Designing a minibinder against single-stranded DNA-binding protein

How do you cover a stretch of beta strands where aromatic rings sit among hydroxyl groups and charges of both signs? That is the problem at this site on single-stranded DNA-binding protein, since burying nonpolar surface can also strip water from polar neighbors. All the structures and binding effects here come from a prediction model, and none was measured in a lab.

Target sequence: MRSINRFTVAGNVGSVTSFNKAVKVSIAADRHWTNDAGKKETRTDWVTVTVFDDQAAWIKENVSKGQPVIAEGRINNSSYEKDGETIYTTDLVATTFNAFQVANANASD

Starting binder, 85 residues: SRERELIQNFIDYFLDILIYSGVLPPAKRAAARSIEGFLPALRALRRRIKEAEGTDPEAVAFLREEYDRAESVYRRMLRRARAAQ

In silico complex, binder last:
Amino acid sequence: MRSINRFTVAGNVGSVTSFNKAVKVSIAADRHWTNDAGKKETRTDWVTVTVFDDQAAWIKENVSKGQPVIAEGRINNSSYEKDGETIYTTDLVATTFNAFQVANANASD
Amino acid sequence: SRERELIQNFIDYFLDILIYSGVLPPAKRAAARSIEGFLPALRALRRRIKEAEGTDPEAVAFLREEYDRAESVYRRMLRRARAAQ
Repeated sequence: MRSINRFTVAGNVGSVTSFNKAVKVSIAADRHWTNDAGKKETRTDWVTVTVFDDQAAWIKENVSKGQPVIAEGRINNSSYEKDGETIYTTDLVATTFNAFQVANANASD
Repeated sequence: SRERELIQNFIDYFLDILIYSGVLPPAKRAAARSIEGFLPALRALRRRIKEAEGTDPEAVAFLREEYDRAESVYRRMLRRARAAQ
């Protein structure tokens, strides 16, 4: 059986932290639904992705807070210990990262 | 085991951080996957953080988080090796 380990996240950039050709980008991904009482709700999922190599260098120079983006890649689960407690962590390593401009409302379509 | 796989997943991620940050040459990746080679890689990262302190706070912030995780993983690698004896 062929396995798949992929994530996709699309949203708006919160922050970009980088060093050389490694970057971490936080992305705000909103969820919308109607609850059992018929009320519409929104919740923001904050997702951090890691990008490497030439694409990371491009992000460092060209991507800023608020910009709409889509990232895709692999899920890397790991663990470490802090104060005697095992902490399980997930690192999302993006192999594809695209940033977009918001369409001008006056130009619409 | 699952724990061994989680440790290896971190190691591969951490080595990507080090290589693309310029802390570790790509040629040393294979050696750094072992307990014996991981310690020199961890020391190289500590030295790079120390060199950046006071002059490049963004680099320090980026690298220190990964150092703290890697040190914890190294200690776990040692505990597992001792328990297997």

The helical binder initially lays helix 1 across target F52 and N76 to S79, while helix 4 meets target F19, K24, Y80 and E81. Each variant is built on the running best and compared with it.

With Y20W + A59Y, predicted affinity decreases sharply. Binder Y20, on helix 1, originally rests against target K21, F52 and D53, and binder A59, on helix 4, against target F19. The variant cannot be placed reliably. Both side chains grow, so crowding is plausible, but either could be responsible. Neither mutation is kept.

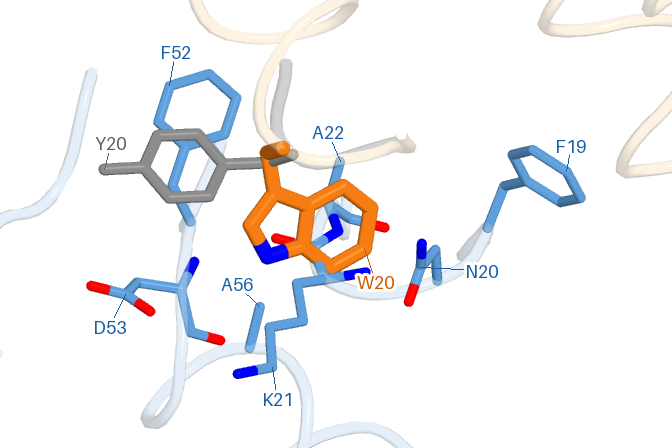
Y20W overlaid on the earlier pose, with the old side chain gray, the new one orange and target residues including K21, F52 and D53 blue. Throughout, dashed lines are the polar contacts of just the one model drawn; the description keeps to bonds found in a majority of the models.

I17F + A59V ranks better and becomes the running best. On helix 1, binder I17 reached only target F52, whereas phenylalanine also reaches F19 and A22. Valine at binder 59 keeps target F19 and adds T17. Both probably fill spare room around the target's rings, though this pair alone cannot apportion the credit.

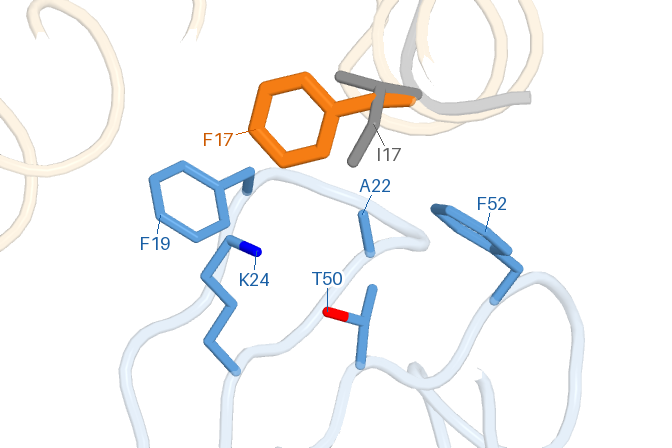
I17F beside target F19, A22 and F52.

The calculation strongly disfavors Y13I + E58P, which is dropped. Binder Y13, on helix 1, hydrogen bonded to target K24 and lay against T50, F52 and D91; isoleucine retains only F52 and D91. Proline in helix 4 gives up binder E58's hydrogen bond to target T17, and binder V59 and F62 lose that threonine too. Either the missing ring or an altered helix could explain the result.

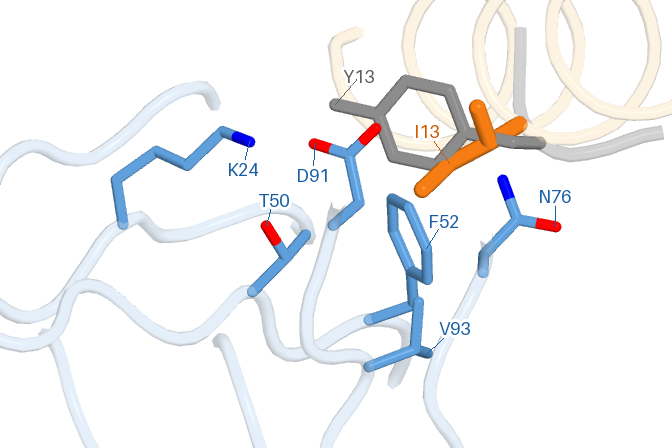
Y13I near target K24, T50, F52 and D91.

Predicted affinity increases with R4E + V23I + R47K + E58D, and all four mutations are carried forward. Binder positions 4 (helix 1), 23 (a loop) and 47 (helix 3) have no lasting target contact before or after. The shorter D58 only grazes target T17 where glutamate made a hydrogen bond, while binder S21 gains one to the backbone of target F19. These contacts do not clearly explain the gain.

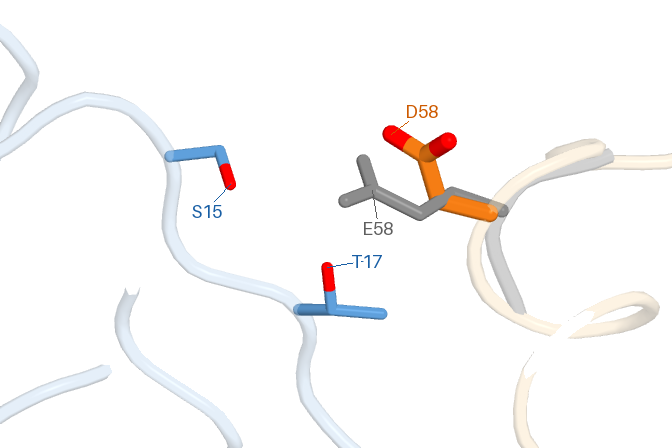
E58D with target S15 and T17.

F17L + S21N + V59F + A70G is predicted to bind far worse and is discarded. Binder F17, S21 and V59 all touched target F19, while A70, on helix 4, was off the interface. No dependable complex emerges. Reshaping the surroundings of that target ring may spoil the fit, and glycine may loosen the helix, but the effects cannot be separated.

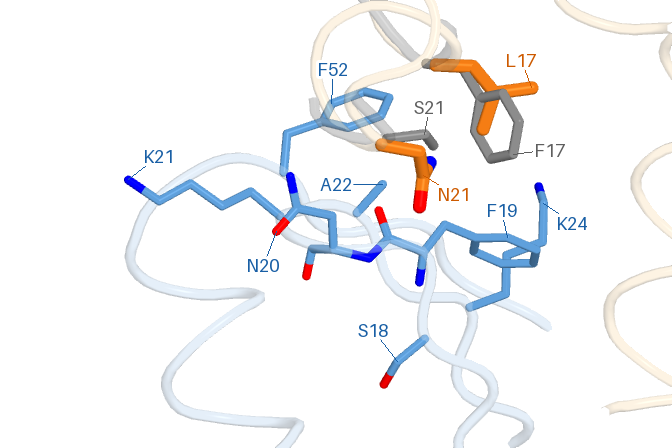
F17L and S21N overlaid on the earlier pose, near target F19, N20, A22 and F52.

Y20L alone ranks far worse, so tyrosine stays. Besides covering target K21, F52 and D53, binder Y20 made a backbone-to-backbone hydrogen bond with K21. With leucine the binding mode is uncertain. Leucine has the same backbone groups, which suggests that the flat ring is what holds this part of helix 1 in place.

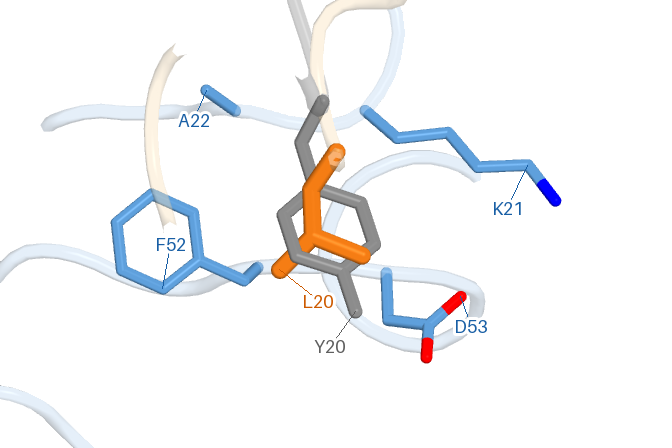
Y20L next to target K21, F52 and D53.

V59T is disfavored by the calculation and is not kept. Valine touched target T17 and F19, but threonine touches only F19, and binder F17 loses its own contact with that ring. The two side chains are similar in shape, so the likely cost is a hydroxyl replacing a methyl in a nonpolar spot.

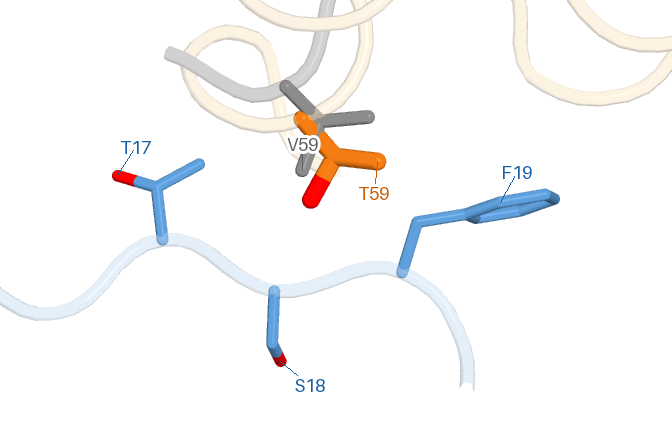
V59T alongside target T17, S18 and F19.

Y20F + R79K leaves predicted affinity about the same, and the running best stands. Binder F20 reproduces the tyrosine's contacts, including the backbone hydrogen bond. On helix 4, K79 lacks the salt bridge that arginine made with target E81. Unless opposing effects cancel, neither that bridge nor the tyrosine hydroxyl contributes much.

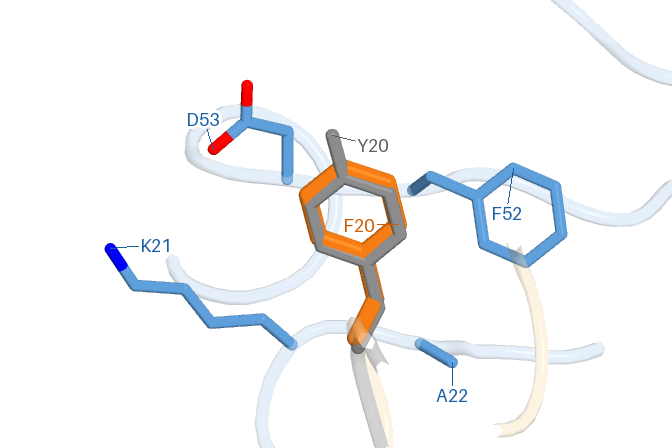
Y20F with target K21, F52 and D53.

Predicted affinity decreases steeply with the reversion F17I, so phenylalanine remains. Isoleucine again touches target F52 without reaching F19 or A22. This isolates one half of the earlier I17F + A59V pair and shows that binder F17 matters in its own right, probably because it spans the two target rings.

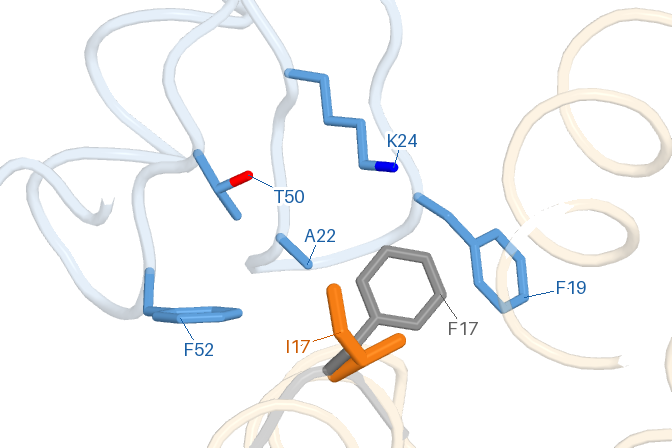
F17I near target F19, A22 and F52.

F10A is predicted to bind much worse and is set aside. Binder F10, on helix 1, leaned on target S78, whereas alanine only brushes S78 and S79. Binder F17 also loses target F19. The penalty is large for so modest a direct contact, so the ring may help position the helix as well.

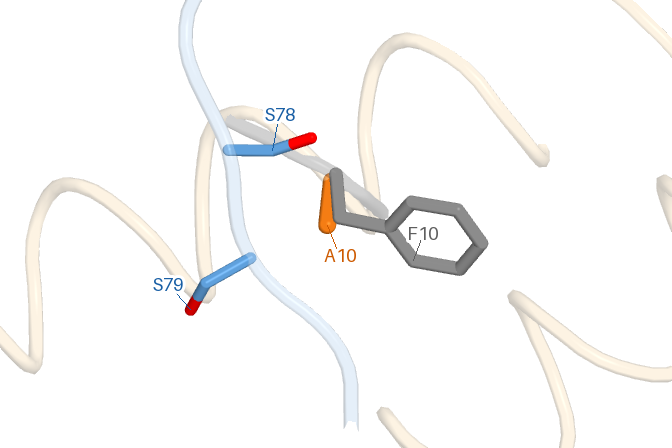
F10A beside target S78 and S79.

The calculation favors L63G, making it the running best. Leucine on helix 4 sat against target F19, which glycine hardly reaches. Binder I23 now meets that ring, and binder Y13 gains target V93 while losing its hydrogen bond to K24. Glycine usually costs helix stability, but here removing bulk may let the neighbors settle more closely onto the target.

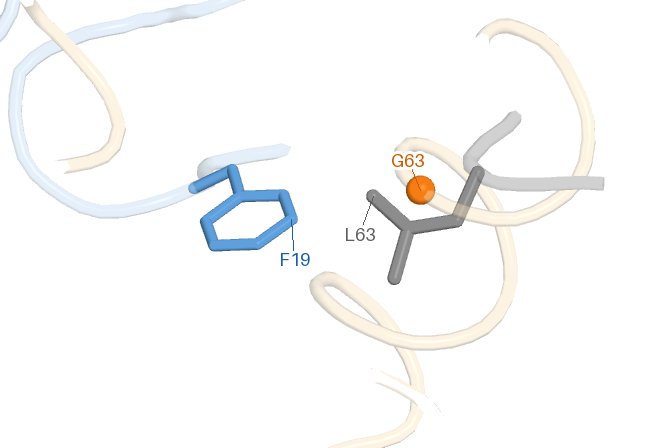
L63G and target F19.

Y13M ranks worse and is not adopted. Methionine keeps the tyrosine's contacts with target F52, D91 and V93 but misses T50. Hydrogen bonds from binder N9 to target N76 and from binder R69 to target S78 also disappear. A flexible chain seems to cover these strands less well than a broad, rigid ring.

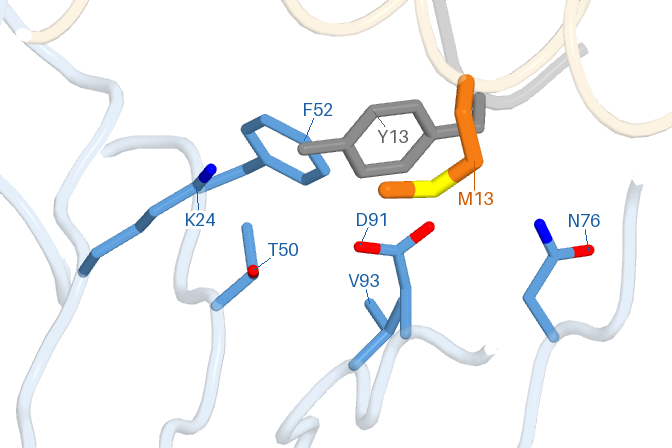
Y13M among target T50, F52, D91 and V93.

For L6N + F17Y, predicted affinity decreases greatly, and the running best is unchanged. Binder L6, on helix 1, fitted against target N77, S78, S79 and Y88; the polar asparagine keeps only S78. Binder Y17 retains the phenylalanine's partners, but binder L45 and F62 lose target F19. Lost nonpolar coverage, a poorly accommodated hydroxyl or both could be the cause.

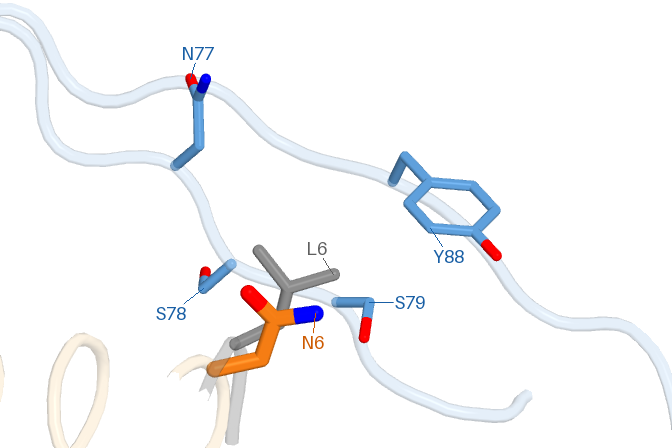
L6N with target N77, S78, S79 and Y88.

I7D is predicted to bind better and joins the running best. This helix 1 position only skims target S79 with either side chain. Elsewhere, binder R69 gains contact with target T89 and binder R76 with target Y80, although target E81 loses its salt bridge to binder R79 and comes near the like-charged binder E3. The benefit may be indirect, as the local contacts do not account for it.

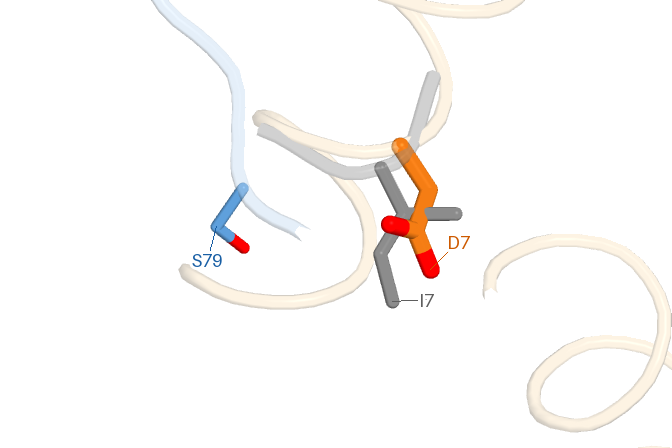
I7D next to target S79.

D16N + L45A is disfavored, and neither mutation is retained. Binder position 16, on helix 1, touches target F52 as either acid or amide, while shortening L45 on helix 3 removes a contact with target F19. Binder R76 also loses target Y80 and its salt bridge to E81. Uncovering target F19 is a plausible cost, but the charge change may contribute.

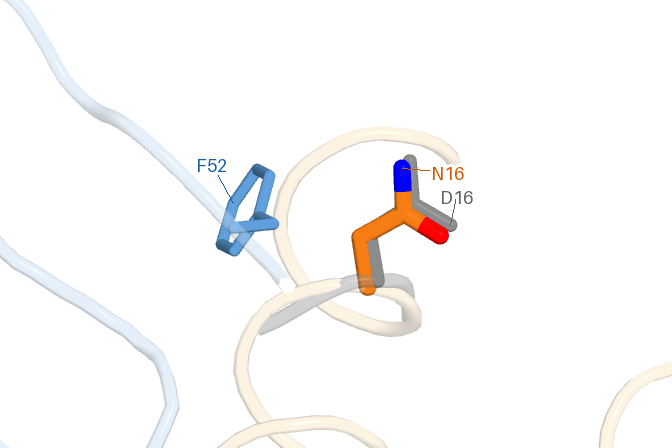
D16N beside target F52.

Y13H + G63W + R76P + R79N ranks far worse and is dropped. Binder Y13 had covered target T50, F52, D91 and V93, and binder R76 had engaged target S79, Y80 and E81. Binder G63 scarcely met the target, and R79 had no stable partner. The variant has no trustworthy placement. A smaller polar ring, new bulk near target F19 and a proline within helix 4 are all possible causes.

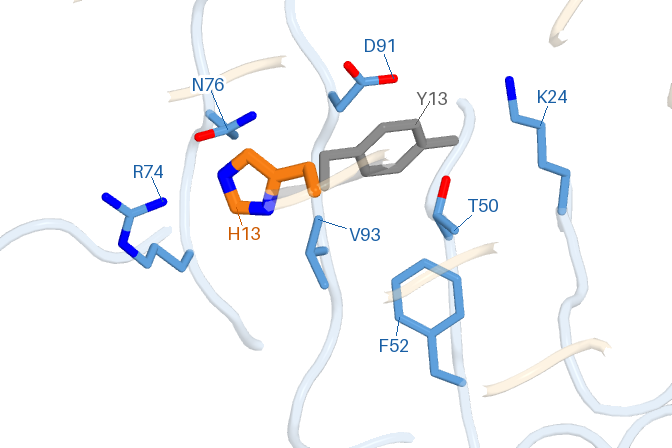
Y13H overlaid on the earlier pose, near target T50, F52, D91 and V93.

The best design overall is the one obtained with I7D. It carries R4E + I7D + I17F + V23I + R47K + E58D + A59V + L63G, ranks far better than the start and has a confidently predicted interface.

Final sequence: SREEELDQNFIDYFLDFLIYSGILPPAKRAAARSIEGFLPALRALRKRIKEAEGTDPDVVAFGREEYDRAESVYRRMLRRARAAQ

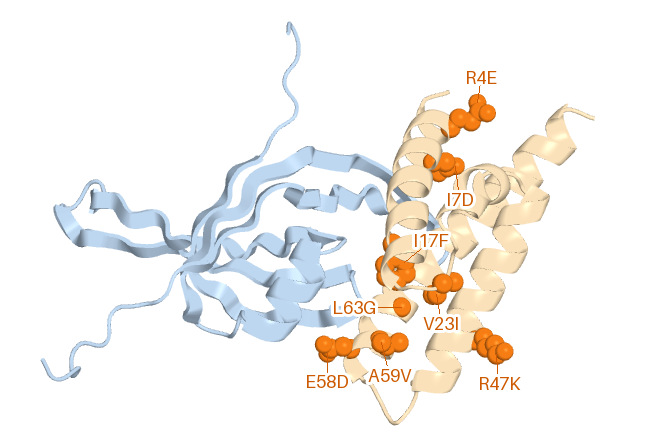
The final complex, with the target pale blue, the binder pale orange and the side chains that differ from the start as orange spheres.

The predictions favor a binder that surrounds target F19 and F52 with closely fitted nonpolar groups. Binder helix 1 supplies the key rings: phenylalanine at 17 to span both, tyrosine or apparently phenylalanine at 20, tyrosine at 13 over target T50 to V93, and phenylalanine at 10 beside target S78. Near target F19, helix 4 does better with valine than threonine at 59, and with glycine than leucine at 63. Aspartate is preferred to isoleucine at the peripheral binder position 7.

The modelled interface also uses binder L6, L45 and F62 for nonpolar contact, binder E65 and E66 to pair with target K24, and binder R69 and R76 to pair with target D91 and E81, though none of these was mutated alone. The calculations argue most clearly against replacing the helix 1 rings with nonaromatic side chains. Large aromatics at binder 59 or 63 and prolines in helix 4 also look risky, although they appeared only alongside other mutations.